Antibody mutations at the surface of Q58428

The surface that this antibody covers on its target, the protein with UniProt accession Q58428, consists mostly of loops, with a few residues from helices and strands. It offers a mixture of charged side chains, nonpolar side chains and exposed backbone. The binder is an Fv, made of a heavy and a light variable domain. Every structure here, like every gain, loss or tie in binding, is computed rather than measured.

Target sequence: SGGKDINYIEVNYEIKKGSLFPPGFVDCNENISYNDEVVLIKDDTFLGIGRALMSGFEMKKAKHGALVNIRNVKS

Starting design: VH: QITLKESGPTLVKPTQTLTLTCSFSGFSLSTSGVGVGWIRQPPGKALEWLALIDWDDDKYHTTSLKTRLTISKDTSKNQVVLTMTNMDPVDTATYYCAREYYDFWSGSDAFDIWGQGTTVTVSS VL: ELVLTQPPSVSAAPGQKVTISCSGSSSNIENNYVSWYQQLPGTAPKLLIYDNNKRPSGIPDRFSGSKSGTSATLGITGLQTGDEADYYCGTWDTYLRAYVFGGGTELTVL

Residues are numbered sequentially along each chain, not by an antibody convention, and binder residues are marked heavy or light. At the start, heavy D56 and D58 form salt bridges with target K63, while heavy Y60, heavy Y102 and light W92 surround target H64. Heavy F104 and W105 rest on target P23, and the light loops reach target S19, Y34, L53, M54, A66 and N69. Each step is compared with the working design, the best one so far.

What is the predicted effect on binding of light N31→F with light W92→Y? None. Light F31 loses the asparagine's side-chain hydrogen bond to target S19, but keeps the backbone bond and still lies against target L53 and N69. Light Y92 covers target H64 and G65 as the tryptophan does, suggesting that a smaller ring can serve. Elsewhere, light R97 gains a salt bridge to target E58 and heavy D109 loses its hydrogen bond to target H64, so gains may offset losses. Neither mutation is kept.

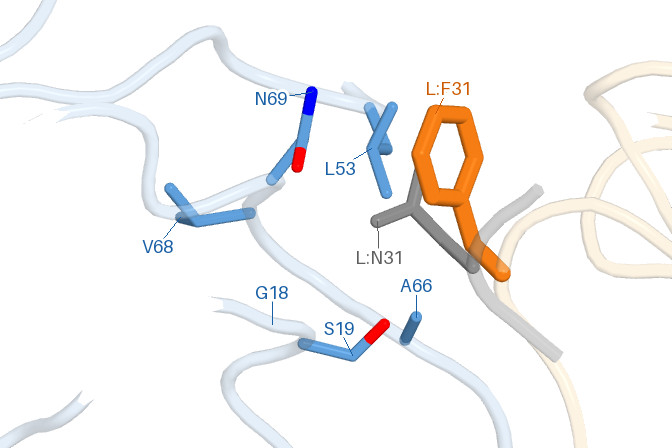
Light N31→F beside target S19, L53 and N69, with the old side chain gray, the new one orange and target residues blue. Only one of the repeated predictions is pictured each time, with dashes for its possible hydrogen bonds; the text goes by what most predictions agree on, which may be fewer bonds.

Would light D51→E with light T94→S be expected to make binding worse or better? Far better. Light T94, in CDR-L3, presses against target L53, M54 and A66 and hydrogen-bonds to the A66 backbone. Serine, lacking threonine's methyl group, keeps the bond without that packing. Light R97 gains a salt bridge to target E58, though it also nears the positive target K61. Light position 51 has no lasting contact in either form. The smaller serine may let the loop settle more comfortably, but the two effects are not separated here. Both mutations enter the working design.

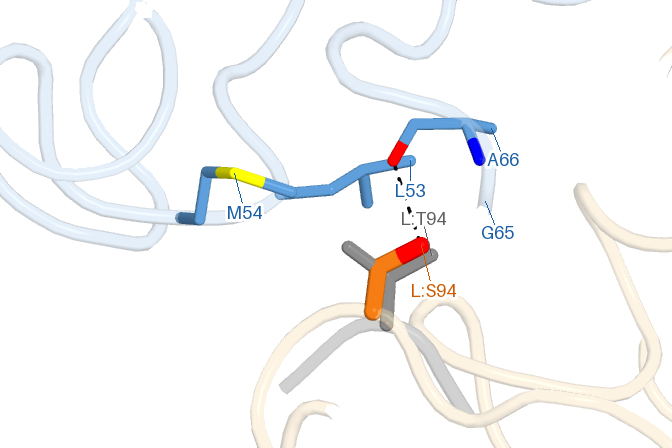
Light T94→S with target L53, M54, G65 and A66.

Do heavy F104→W, heavy W105→Y and light L96→K give a better, worse or equivalent binder? Equivalent, by prediction. In CDR-H3, the larger heavy W104 reaches beyond target P23 to P22 and K63, while the smaller heavy Y105 only grazes P23. Light position 96 stays off the target, and heavy E100 loses its hydrogen bond to target H64. Contact seems to be redistributed with no net benefit, and the working design stands.

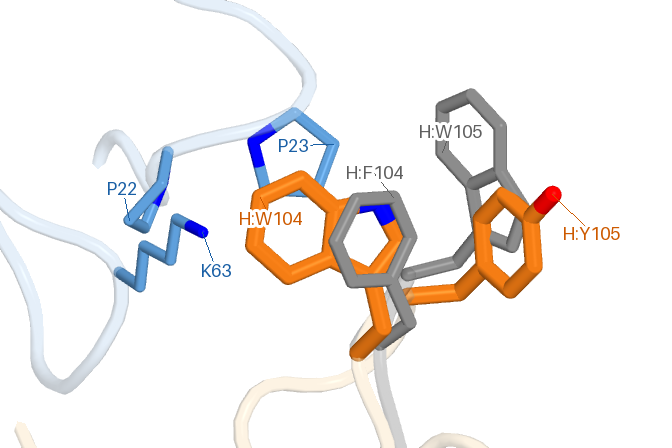
Heavy F104→W and W105→Y with target P22, P23 and K63.

Does heavy S30→T with heavy W105→Y strengthen binding over the working design? No, predicted binding is about the same. Heavy position 30, in CDR-H1, has no stable contact before or after. Heavy Y105 gives up the tryptophan's contact with target P23, while heavy D54 and D56 settle against target H64 and K63, respectively. The tryptophan's contact therefore looks either modest in value or easily compensated. Both mutations are dropped.

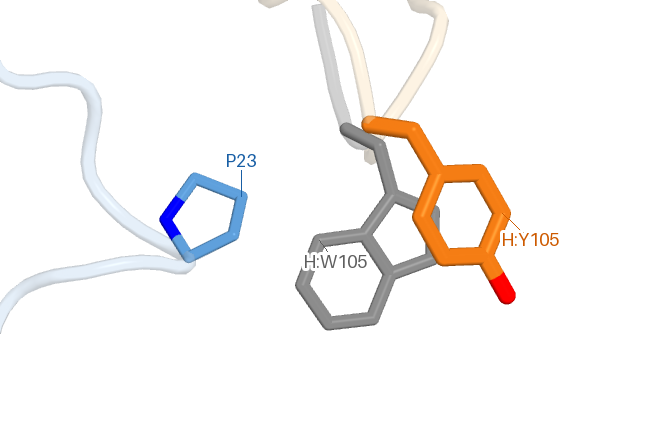
Heavy W105→Y with target P23.

In brief, what do heavy S30→T, heavy V34→M and light S94→T do to predicted binding? They bring a large decline. Neither heavy position engages the target, before or after. Light T94 keeps the hydrogen bond to the target A66 backbone and again leans on target L53. Meanwhile, heavy E100 loses its bond to target H64, heavy W105 leaves target P23, and light R97 no longer lies against target E58. The restored methyl group may shift how the antibody sits, although indirect effects of the heavy mutations are possible. None is retained.

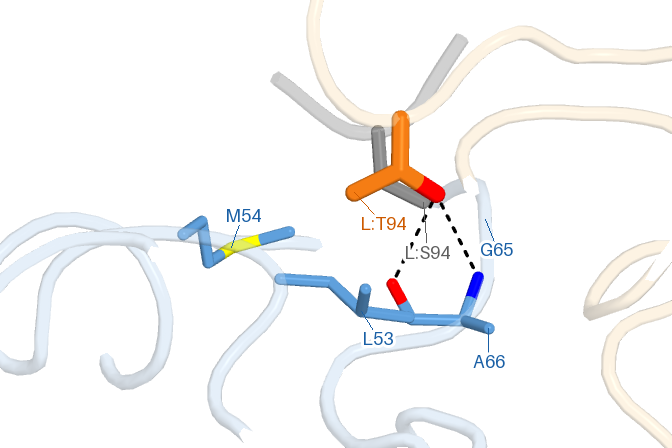
Light S94→T with target L53, M54, G65 and A66.

Would light S94→T with light A98→V make the modelled binding worse or better? Worse. Light T94 again adds contact with target L53 while holding the A66 backbone, and light position 98 makes no steady contact as either residue. Among other shifts, heavy W105 again leaves target P23. Two declines now share the threonine, which suggests that this site suits an unbranched side chain, even one that touches less of the target. The working design keeps light S94 and A98.

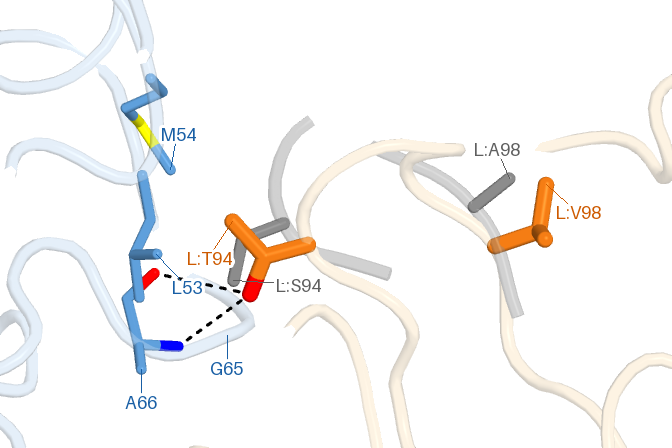
Light S94→T and A98→V with target L53, M54, G65 and A66.

How does heavy L52→H with light L96→K rate: better, worse or equivalent? Equivalent in computed binding. Heavy position 52, in CDR-H2, only brushes target H64 as leucine or histidine, so the new polar ring finds no hydrogen bond across the interface. Light K96, like the leucine, has no regular partner on the target. Neither mutation is carried forward.

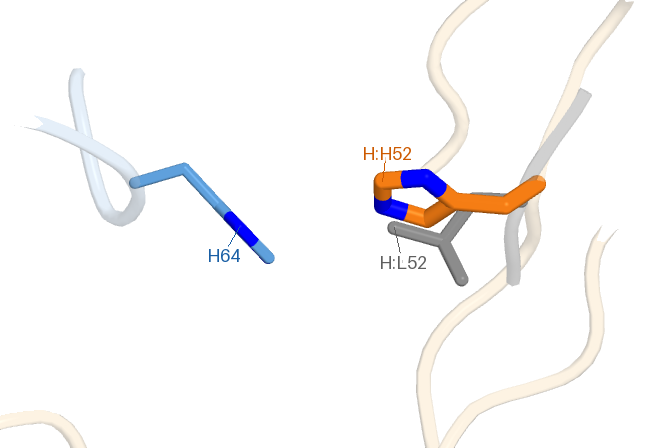
Heavy L52→H with target H64.

Do heavy S30→T, V34→M and D109→Q, together with light E51→D, bring stronger binding? Yes, stronger binding is predicted. Heavy Q109, in CDR-H3, removes a negative charge but only skims target H64, as the aspartate does. The other mutated positions remain out of steady contact. Heavy F104 now reaches target P22, and light N31 fits against target S19, but the contacts do not reveal which mutation helps. All four join the working design. Since this gain includes heavy T30 and M34 and undoes light E51, it supports light position 94 as the likely source of the earlier swings.

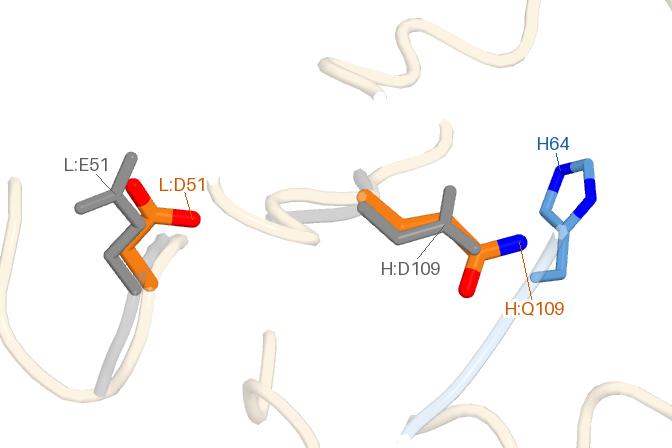
Heavy D109→Q and light E51→D with target H64.

What change in binding is expected from heavy G107→A with heavy Q109→D? None. Alanine's methyl group turns a glancing approach to target F21 into nonpolar packing, while heavy position 109 stays at the fringe of target H64. Heavy D54 also gains a salt bridge to target K63. These additions may be worth little, or the returning aspartate may cancel them. The working design is unchanged.

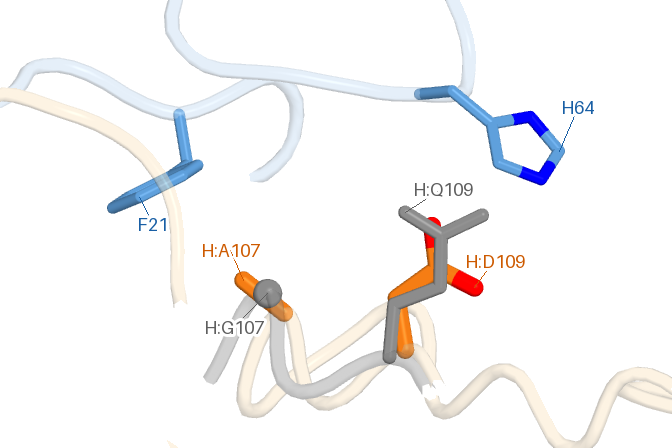
Heavy G107→A and Q109→D with target F21 and H64.

Would heavy S108→Y with heavy Q109→D leave the antibody worse or better at binding? Probably worse, according to the prediction. Heavy Y108 finds no lasting contact, any more than the serine does, and heavy D109 remains marginal to target H64. Light Y33 gains contact with target F21, but heavy F104 loses target P22. The added bulk or charge may disturb CDR-H3. Both mutations are set aside.

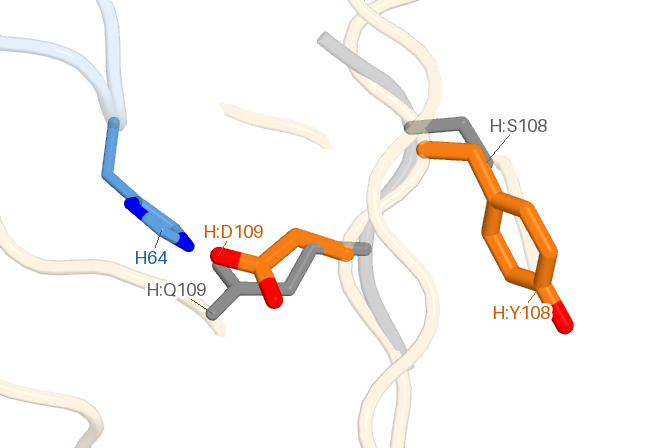
Heavy S108→Y and Q109→D with target H64.

Is heavy Q109→E alone a better, worse or equivalent choice? Equivalent, as modelled. Where glutamine scarcely meets target H64, glutamate lies against it and forms a hydrogen bond. Heavy Y102 gains a bond to the target G65 backbone, but heavy Y60 loses its own to target H64. A histidine ring has only two nitrogens for such bonds, so the new partner may simply replace an old one. Heavy Q109 stays.

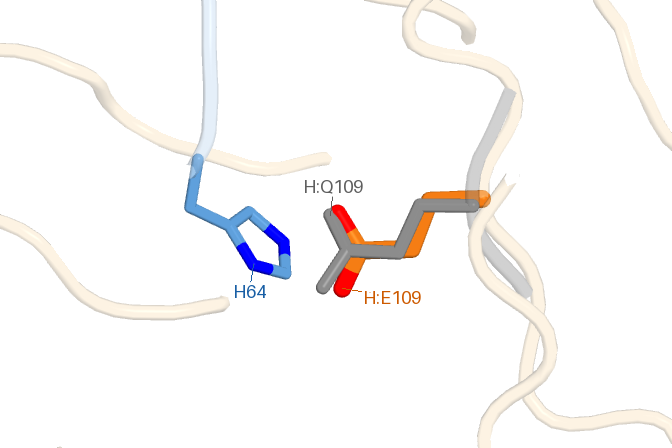
Heavy Q109→E with target H64.

Do heavy Q109→D, light S27→Y and light L96→K tighten binding relative to the working design? No, predicted binding weakens. In CDR-L1, light Y27 lays its ring against target Y34 and L53, which the serine hardly reaches. Heavy position 109 still only grazes target H64, and light position 96 stays unengaged. The contacts do not explain the decline, and no single mutation can be blamed. All three are discarded.

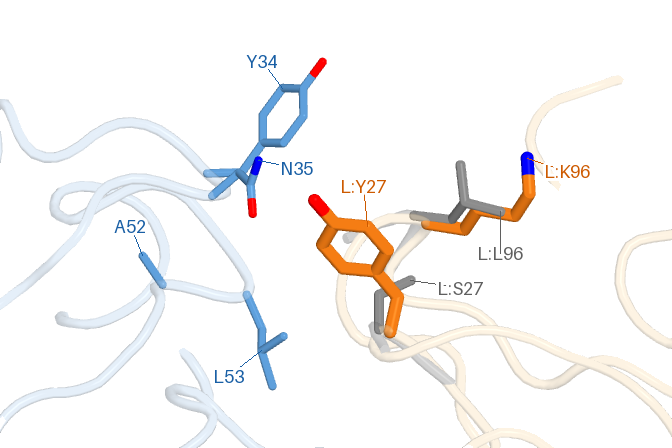
Light S27→Y and L96→K with target Y34, N35, A52 and L53.

In brief, what is the computed effect on binding of heavy F104→Y with light L96→R? A slight improvement. Heavy Y104 covers target P22 and P23 just as phenylalanine does, preserving the generally favorable pairing of an aromatic face with proline rings. Light R96 has no steady contact, nor does the leucine it replaces. Both mutations add polarity, but the contacts show no cause for the gain. Both enter the working design.

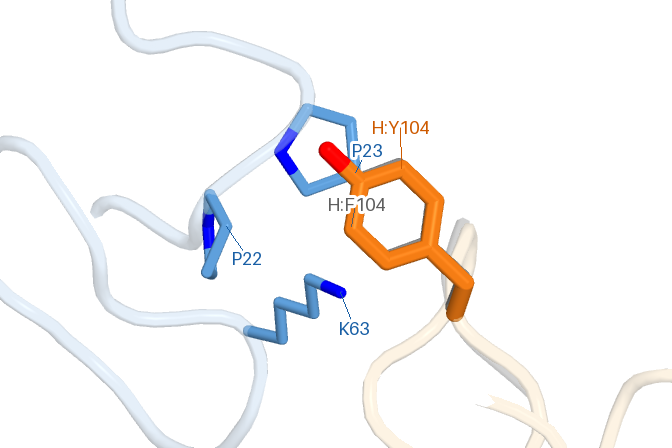
Heavy F104→Y with target P22, P23 and K63.

Would heavy Q109→D with heavy A110→Y be predicted to bind worse or better? Neither. Heavy D109 turns a faint contact with target H64 into a hydrogen bond, while heavy position 110 stays clear of the target. Heavy Y102 gains a bond to the target G65 backbone, but heavy Y60 and E100 lose theirs to target H64. Once more, the histidine appears to trade partners. Neither mutation is kept.

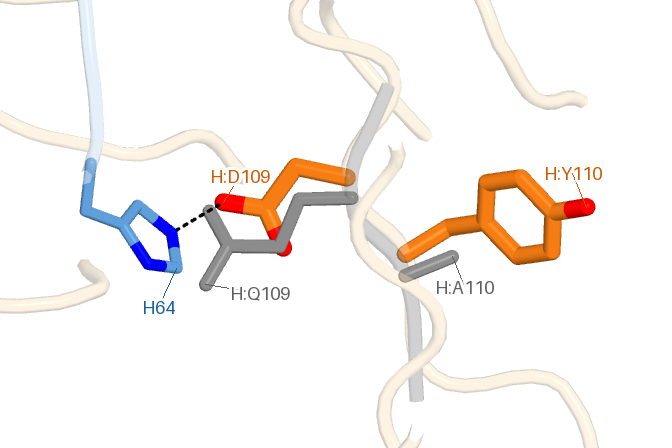
Heavy Q109→D and A110→Y with target H64.

Do heavy Y104→F, heavy Q109→E and light R96→K yield a better, worse or equivalent binder? A slightly worse one, by prediction. Heavy F104 still covers target P22 and P23, heavy E109 gains packing and a hydrogen bond with target H64, and light position 96 remains without a partner. Because heavy Q109→E is neutral on its own, the small loss plausibly comes from giving up heavy Y104, light R96 or both. The working design stands.

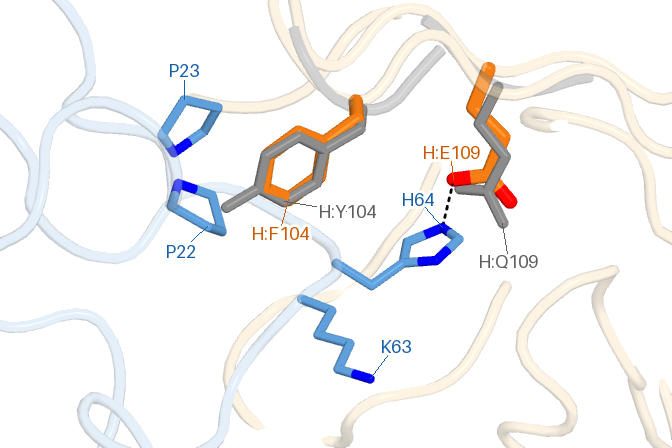
Heavy Y104→F and Q109→E with target P22, P23, K63 and H64.

The best design overall carries heavy S30→T, V34→M, F104→Y and D109→Q, with light T94→S and L96→R. It is predicted to bind far better than the starting design, and its interface is modelled with confidence.

Final design: VH: QITLKESGPTLVKPTQTLTLTCSFSGFSLTTSGMGVGWIRQPPGKALEWLALIDWDDDKYHTTSLKTRLTISKDTSKNQVVLTMTNMDPVDTATYYCAREYYDYWSGSQAFDIWGQGTTVTVSS VL: ELVLTQPPSVSAAPGQKVTISCSGSSSNIENNYVSWYQQLPGTAPKLLIYDNNKRPSGIPDRFSGSKSGTSATLGITGLQTGDEADYYCGTWDSYRRAYVFGGGTELTVL

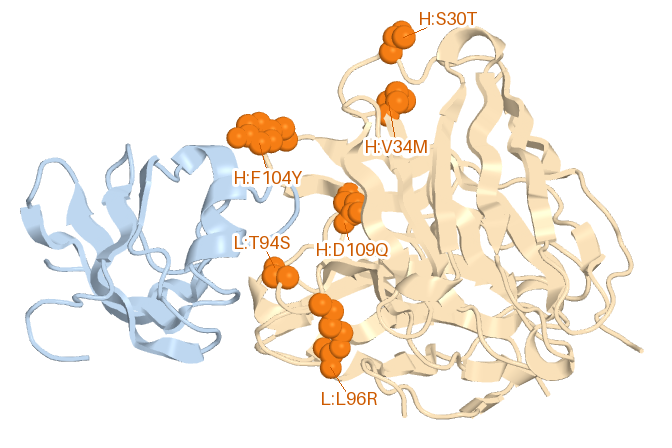
The whole final complex, with the target pale blue, the binder pale orange and side chains that differ from the start as orange spheres.

What, then, does this target want from a binder? The predictions favor a small, unbranched residue at light position 94 that hydrogen-bonds to the target A66 backbone. Serine over threonine is the clearest preference, though it is never tested alone. They also favor keeping an aromatic ring at heavy position 104 over target P22 and P23, with a slight edge for tyrosine paired with light R96. Glutamine and glutamate serve about equally at heavy position 109.

The rest of the favored interface places acidic heavy D56 and D58 against target K63, and surrounds target H64 with the rings of heavy Y60, heavy Y102 and light W92, plus a hydrogen bond from heavy E100. Polar light N31 and N32 hold target S19 and A66, aromatic light Y95 meets target Y34, and basic light R97 pairs with target E58. Most of these are never varied, so their roles are inferred from the structures.

The predictions argue against threonine at light position 94, and give no support to bulky tyrosines at light position 27 or heavy positions 108 and 110, each tried only alongside heavy D109. Further hydrogen-bond partners for target H64 bring no predicted gain, apparently because they displace those already there.